# A nanobody against a Sphingomonadales urease

A tyrosine at the end of a helix is the landmark of this site on a urease from Sphingomonadales. The rest is a mostly helical surface, mixing aliphatic side chains with polar and charged ones. The structures here are computed rather than measured, so every effect on binding is a prediction.

The target: MIVTALTLLFAAQAAALGEDYPPCDQEKADQGIQSAMNICAYNDYRKADADLNATWKKAAANAKAIDADADTSQFAELLASQRAWLAYRDAQCELETNRYLGGSIMPLVRANCLESMTEKRTAELNKYLEFPN

The starting nanobody: QVQLQESGGGVVGPGGSLRLACAFSGRTSSRLFMAWFRQTPGEERDFVAAISGRGNSPSYGDFVEGRFTITRDNAKNTVNLQMNFLKPEDTADYYCAAMEFIRGSDLTYYWGQGTQVTVSS

Computed backbone of the complex, before any changes:
């Protein structure tokens, strides 16, 4: 049964249900309106996450191709690295966010942390892809 | 660069009130959050209150329990913390902070030097 309460999907539940998330009103965010800043920051994180996933697919395919040709374990090592990074990102961003318990600023802090760390990881995977095999 | 200077700390009895002020200058914007943190020796800084650049979205730490009010006056570049019903547990160094949220960057803090609040009988 489909639940139509999409207006309740401004956080993790919106992400679980696909791309139905409020559009960023950058003018209101630039004026310092908290809800607009939160929404815009989360949309920035969603884009960073999509970019990471696209880069991950390329890095995983590259590692698998190397392994098939050279009988190595590059994909297994890359996957272990990615899983460790994901766990670290989530724990670090929760640590940063929890400094503001009870505050409406918490979604902004969380989204900013997630976006920043996710963009850094995409850059690391791009460096992996740049090395000759 | 943001420069911050606190004032208004002091000694007060339990149940008393104090009003902290923070003057800020340098690069400022409506996206810059102003905040108060507090710290006791040997502990990490605790979040007290934050307010958005327009001054219309205050946030408070759980221990505030409605006793403090943060306000911001952008014409005077000040942020204030009205503290009522003070308890001995509120004794700490209080720090003004500016919090800058820039796309693609880690959250950046600018700190004042602190002002002492002591609540004792």
């Amino acid at each position: 049964m489909i639940v139509t309460a999409l207006t309740l999907l401004f956080a993790a539940q919106a992400a679980a249900l696909g791309e139905d998330y409020p559009p960023c009103d950058q003018e209101k965010a630039d004026q310092g309106i908290q809800s607009a800043m939160n929404i815009c920051a989360y949309n920035d994180y969603r884009k960073a996450d999509a970019d990471l996933n696209a880069t991950w697919k390329k890095a995983a395919a590259n590692a698998k191709a190397i392994d098939a040709d050279a009988d190595t374990s590059q994909f297994a090592e890359l996957l272990a690295s990615q899983r460790a990074w994901l766990a670290y990102r989530d724990a670090q961003c929760e640590l940063e966010t929890n400094r503001y318990l009870g505050g409406s600023i918490m979604p902004l802090v969380r989204a900013n942390c997630l976006e920043s760390m996710t963009e850094k990881r995409t850059a690391e995977l791009n460096k992996y892809l740049e090395f000759p095999n | 660069q943001v420069q911050l200077q606190e004032s208004g700390g002091g000694v007060v009895g339990p149940g008393g009130s104090l009003r902290l002020a923070c003057a800020f200058s340098g690069r400022t914007s409506s996206r810059l959050f102003m905040a108060w943190f507090r710290q006791t020796p040997g502990e990490e800084r605790d979040f007290v209150a934050a307010i958005s650049g327009r001054g219309n979205s205050p946030s408070y730490g759980d221990f505030v329990e409605g006793r403090f009010t943060i306000t911001r006056d952008n014409a005077k570049n000040t942020v204030n913390l009205q503290m009522n019903f003070l308890k001995p547990e509120d004794t700490a160094d209080y720090y003004c902070a500016a919090m800058e949220f820039i796309r693609g960057s880690d959250l950046t803090y600018y700190w004042g030097q602190g002002t002492q609040v002591t609540v004792s009988s």

Numbering runs sequentially along each chain, not by an antibody scheme. That tyrosine, target Tyr100, meets the binder's framework residues Phe37 and Phe47 and its CDR3 residues Met99 and Tyr109. All mutations are in the binder, and each design is built on the baseline, the best design so far.

## 1. Arg103→Lys + Gly104→Glu

In CDR3, Arg103 forms a salt bridge with target Asp44, and the Gly104 backbone hydrogen-bonds to target Glu115. The double mutant is predicted to bind more weakly and is dropped. It has no reliable pose to inspect, though a new carboxylate near Glu115 could be repelled.

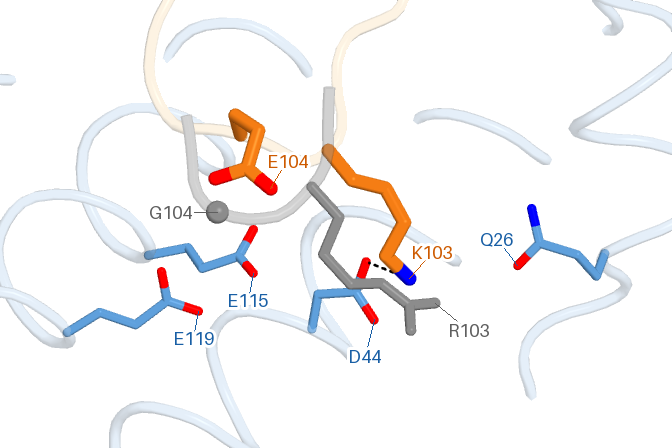
Arg103→Lys + Gly104→Glu near target Asp44 and Glu115, with old side chains gray, new ones orange and target residues blue. Dashes in these pictures mark polar contacts in a single prediction; the text counts only contacts that most of the models share.

## 2. Gly104→Tyr

The same glycine, whose backbone binds target Glu115, now takes an aromatic ring. Predicted affinity falls, and the baseline stands. The model cannot place this binder with confidence. Since both designs replacing Gly104 lose, the loop may need glycine's small size or backbone freedom.

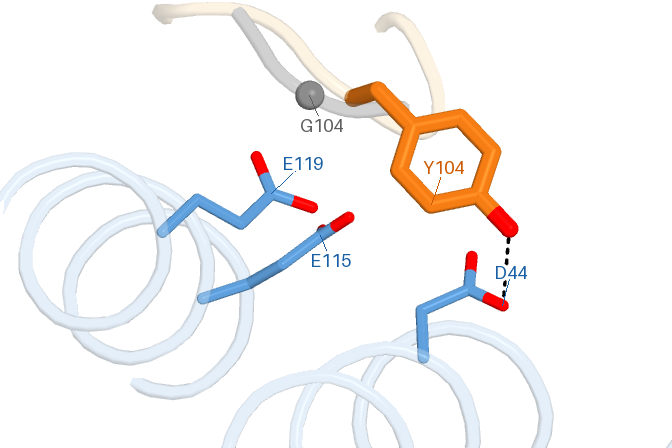
Gly104→Tyr beside target Asp44, Glu115 and Glu119.

## 3. Arg103→Lys

Here only the arginine paired with target Asp44 changes, keeping its positive charge. The design comes out ahead in the prediction and becomes the baseline. Lysine retains the packing and salt bridge, while binder Ser105 loses its backbone hydrogen bond to target Asn112, so the contacts do not explain the gain. The result does implicate Gly104→Glu in design 1.

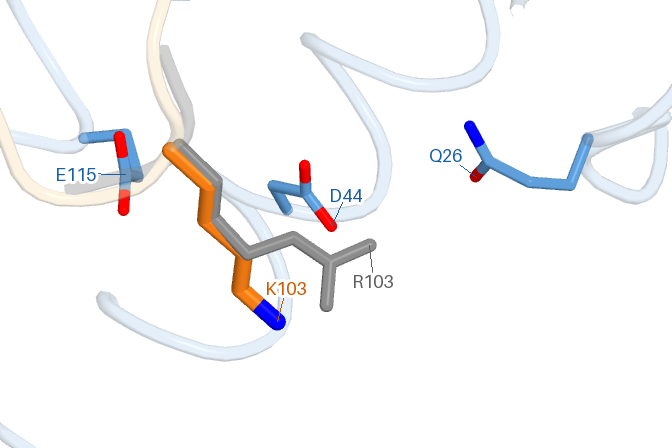
Arg103→Lys with target Gln26, Asp44 and Glu115.

## 4. Ser57→Asn + Phe101→Tyr

Ser57 in CDR2 rests against target Gln34, and Phe101 in CDR3 nestles among target Ile105, Leu108, Val109 and Asn112. The predicted loss is large, and neither mutation is kept. No dependable pose emerges. A hydroxyl in that greasy patch is suspect, but this design cannot separate the two changes.

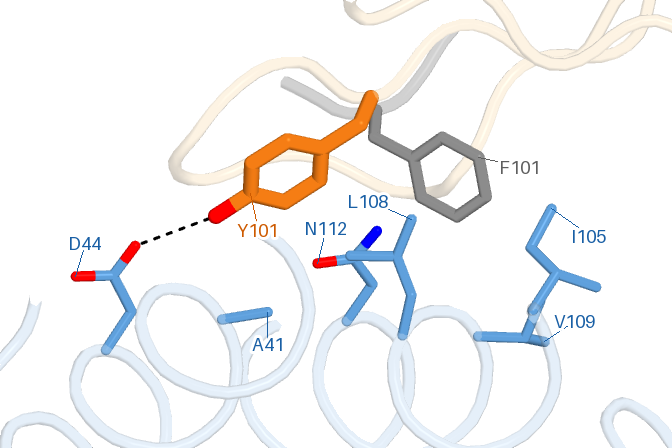
Phe101→Tyr among target Ile105, Leu108, Val109 and Asn112.

## 5. Leu107→Pro

Leu107 in CDR3 only grazes target Tyr100 and Asn112 in the baseline. With proline, predicted affinity falls steeply, so leucine stays. The binder's placement is uncertain, but proline removes a backbone NH and restricts the chain, which could distort the loop.

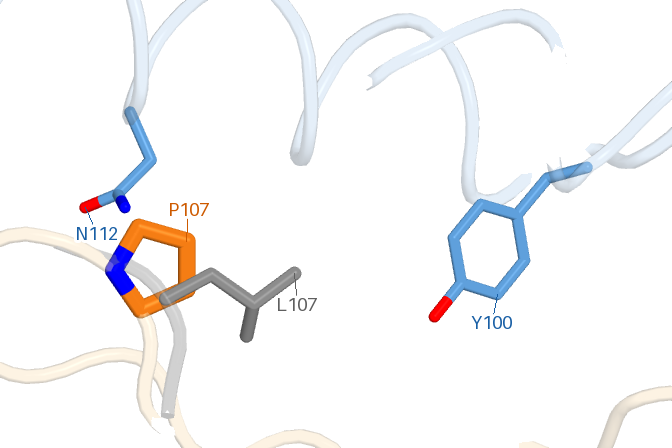
Leu107→Pro near target Tyr100 and Asn112.

## 6. Phe33→Tyr + Arg54→Tyr

Phe33 in CDR1 lies against target Gln34, Met37, Ile105 and Leu108, and Arg54 in CDR2 against target Gln31. The modelled interface deteriorates, and the pair is set aside. Tyr54 still contacts Gln31, while Tyr33 trades packing against Gln34 for a hydrogen bond and keeps its other partners. Binder Ser59 loses a hydrogen bond to target Ser104, so the new bond may come at a cost nearby. Neither mutation can be singled out.

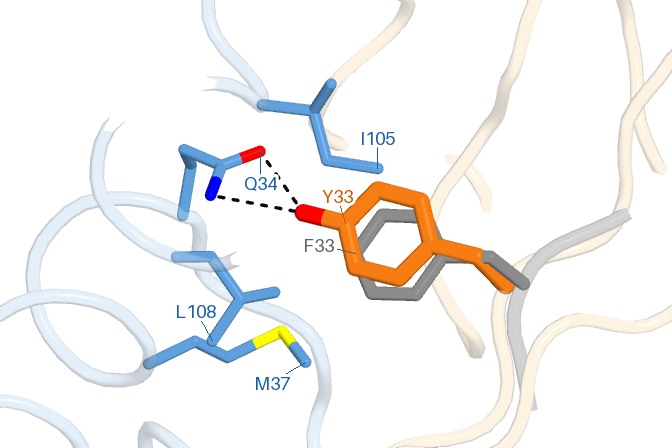
Phe33→Tyr with target Gln34, Met37, Ile105 and Leu108.

## 7. Phe101→Tyr

The ring contacting target Ile105, Leu108, Val109 and Asn112 gains a hydroxyl, this time with no other change. The design is predicted to bind far more weakly and is discarded. Again there is no trustworthy pose, but burying a hydroxyl without a partner is a plausible cause. This mutation alone could account for design 4, leaving Ser57→Asn unjudged.

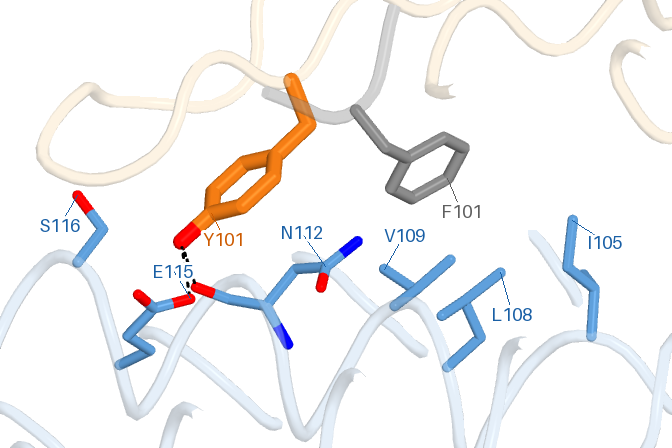
Phe101→Tyr alongside target Ile105, Leu108, Val109 and Asn112.

## 8. Asp106→Glu

Asp106 in CDR3 hydrogen-bonds to target Ser116 and forms a salt bridge with target Lys120. Predicted affinity is about unchanged, and aspartate remains. The longer glutamate loses both interactions and merely brushes target Asn112 and Ser116. Perhaps those bonds only just repay the cost of shedding water.

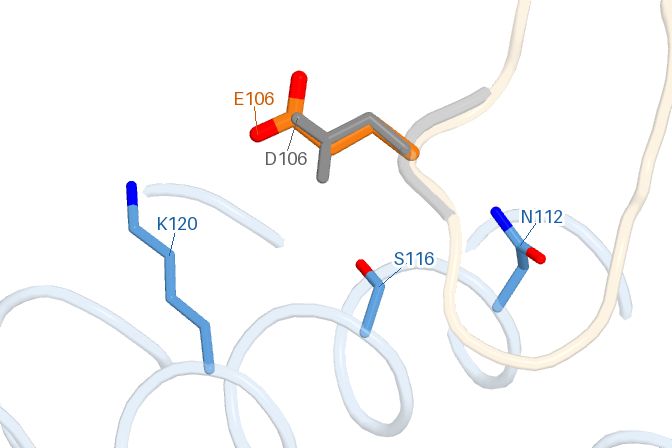
Asp106→Glu near target Asn112, Ser116 and Lys120.

## 9. Ser57→Thr + Ser59→Asn

In CDR2, Ser57 touches target Gln34, while Ser59 sits against target Gly103 and hydrogen-bonds to Ser104 and the Ile105 backbone. The modelled interface improves, and both mutations enter the baseline.

Thr57 keeps the Gln34 contact. Asn59 hydrogen-bonds to target Gln34, Ser104 and the backbones of Ser104 and Ile105, packing along that stretch. Binder Arg54 gains a backbone-to-backbone bond with target Gly32, and binder Ser105 recovers its bond to target Asn112. An amide that both donates and accepts seems well suited to this loop, although threonine's share is unknown.

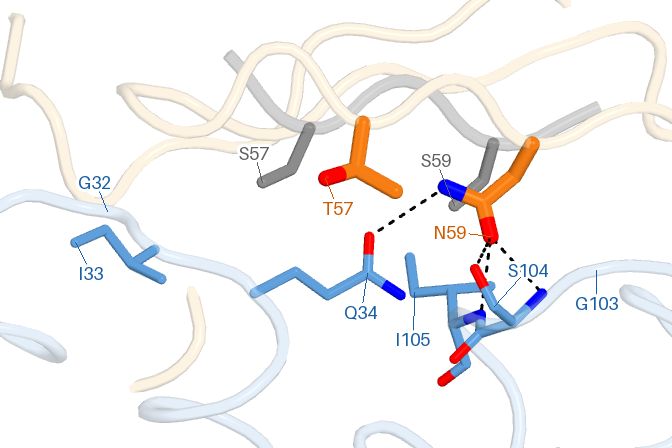
Ser57→Thr + Ser59→Asn with target Gln34, Gly103, Ser104 and Ile105.

## 10. Ser52→Phe

Ser52 in CDR2 makes only glancing contact with target Gly32 and Gln34. Phenylalanine brings a large predicted loss and is not kept. The ring packs against target Gly32 and Met37, but binder Ser30 loses its hold on target Asp30 and Gln31, and binder Arg31 stops packing against Asp30. The bulk probably levers CDR1 away.

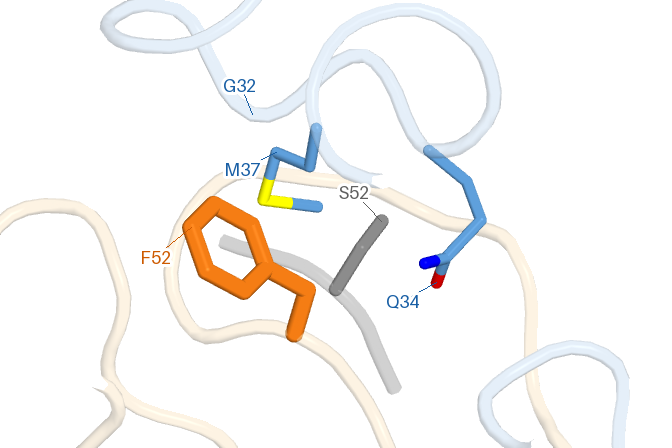
Ser52→Phe beside target Gly32, Gln34 and Met37.

## 11. Ala50→Thr

Ala50 in CDR2 just reaches target Ile105. The threonine design comes out behind in the prediction, so alanine stays. Contact with Ile105 remains marginal, while binder Asn59 loses its bonds to target Gln34 and the Ile105 backbone, and binder Arg54 its bond to target Gly32. A branched side chain here seems to disturb the CDR2 network.

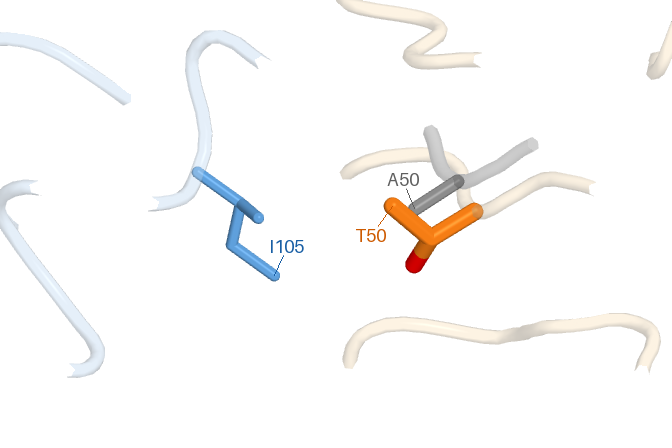
Ala50→Thr next to target Ile105.

## 12. Tyr109→Ile

Binder Tyr109 both leans on target Tyr100 and hydrogen-bonds to it. Predicted binding holds roughly level, and the baseline is retained. Isoleucine scarcely reaches Tyr100, suggesting that the pairing is dispensable, perhaps because other binder residues also cover that ring.

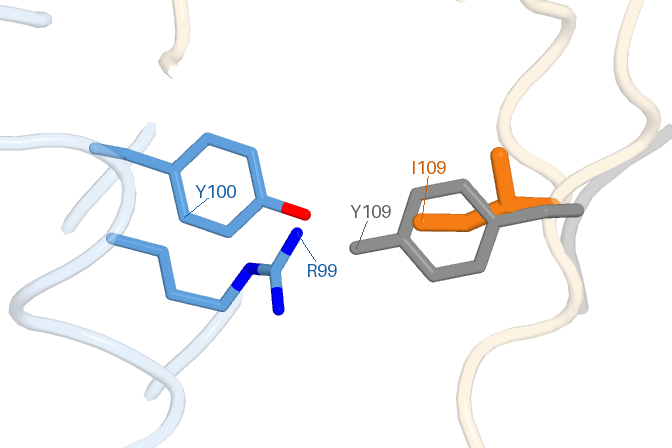
Tyr109→Ile with target Arg99 and Tyr100.

## 13. Thr57→His

Thr57, resting on target Gln34, is exchanged for a larger, aromatic residue. Predicted affinity drops sharply, and threonine stays. Histidine still meets Gln34, but binder Arg54 loses its bond to target Gly32 and its packing against Ile33, and binder Asn59 no longer packs against target Ile105. The ring likely displaces its CDR2 neighbours.

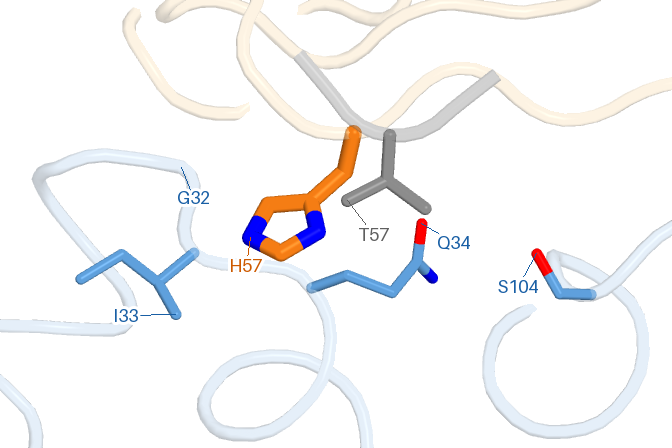
Thr57→His near target Gly32, Ile33, Gln34 and Ser104.

## 14. Ser52→Phe + Asp106→Gly

Ser52 skims target Gly32 and Gln34, and Asp106 engages target Ser116 and Lys120. This design falls far behind in the prediction and is dropped. It yields no convincing pose. Phe52 was already very costly alone, so the effect of glycine cannot be read.

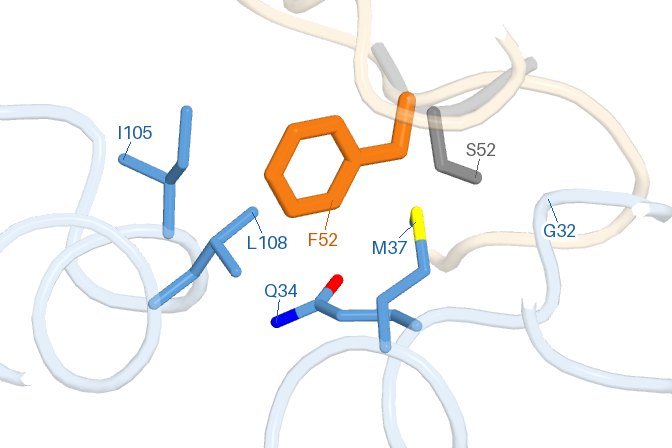
Ser52→Phe with target Gly32, Gln34, Met37, Ile105 and Leu108.

## 15. Ser52→Phe + Tyr109→His

Ser52, lightly touching target Gly32 and Gln34, now changes along with Tyr109, a partner of target Tyr100. The result is a predicted loss, and the baseline holds. His109 keeps the hydrogen bond but not the packing. Phe52 presses on target Gln31, Gly32 and Met37, and the same CDR1 contacts vanish as in design 10, again suggesting crowding. The contacts do not explain why this loss is milder.

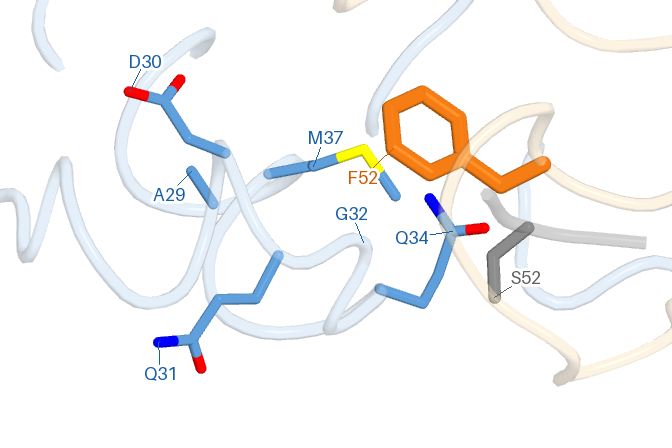
Ser52→Phe near target Asp30, Gln31, Gly32 and Met37.

## 16. Met99→Leu + Ser105→Lys

In CDR3, Met99 contacts target Tyr100 and Ile105, and the Ser105 backbone hydrogen-bonds to target Asn112. Predicted affinity rises, and both mutations are kept. Leu99 packs only against Tyr100, and Lys105 lightly touches target Asn112 and Ser116. These sparser contacts do not explain the gain. Leucine's lower flexibility or lysine's charge near target Glu115 might help, but neither mutation is tested alone.

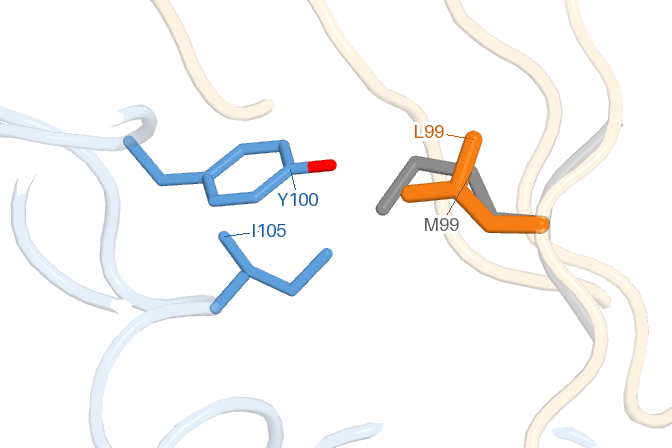
Met99→Leu beside target Tyr100 and Ile105.

## What this target wants

Design 16 is the best overall, carrying Ser57→Thr + Ser59→Asn + Met99→Leu + Arg103→Lys + Ser105→Lys. It is predicted to bind far more tightly than the start, with moderate confidence in the modelled interface.

Its sequence: QVQLQESGGGVVGPGGSLRLACAFSGRTSSRLFMAWFRQTPGEERDFVAAISGRGNTPNYGDFVEGRFTITRDNAKNTVNLQMNFLKPEDTADYYCAALEFIKGKDLTYYWGQGTQVTVSS

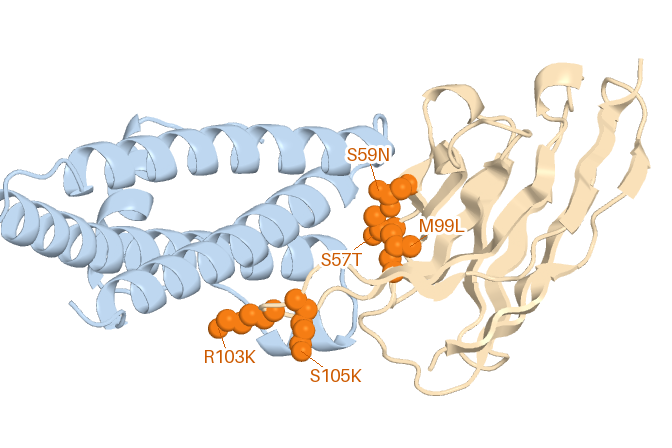
The final complex, with the target pale blue, the binder pale orange and side chains that differ from the start as orange spheres.

The predictions favor a nonpolar centre, with binder Phe33 and Phe101 against the target's Met37, Ile105 and Leu108, and binder Phe37, Phe47 and Leu99 around target Tyr100. Beside it, they favor the compact polar pair Thr57 and Asn59, facing target Gln34 and the Ser104 loop, with small residues at binder positions 50 and 52. In CDR3 they prefer lysine to arginine at 103, opposite target Asp44, along with glycine at 104 and the combination of Leu99 and Lys105. Binder positions 106 and 109 look more forgiving, tolerating glutamate and isoleucine respectively.

The predictions argue against a hydroxyl on binder Phe101, proline at 107, large side chains at 104 and extra bulk at 50, 52 or 57. In CDR2 especially, a side chain can keep or gain contacts of its own while costing its neighbours theirs.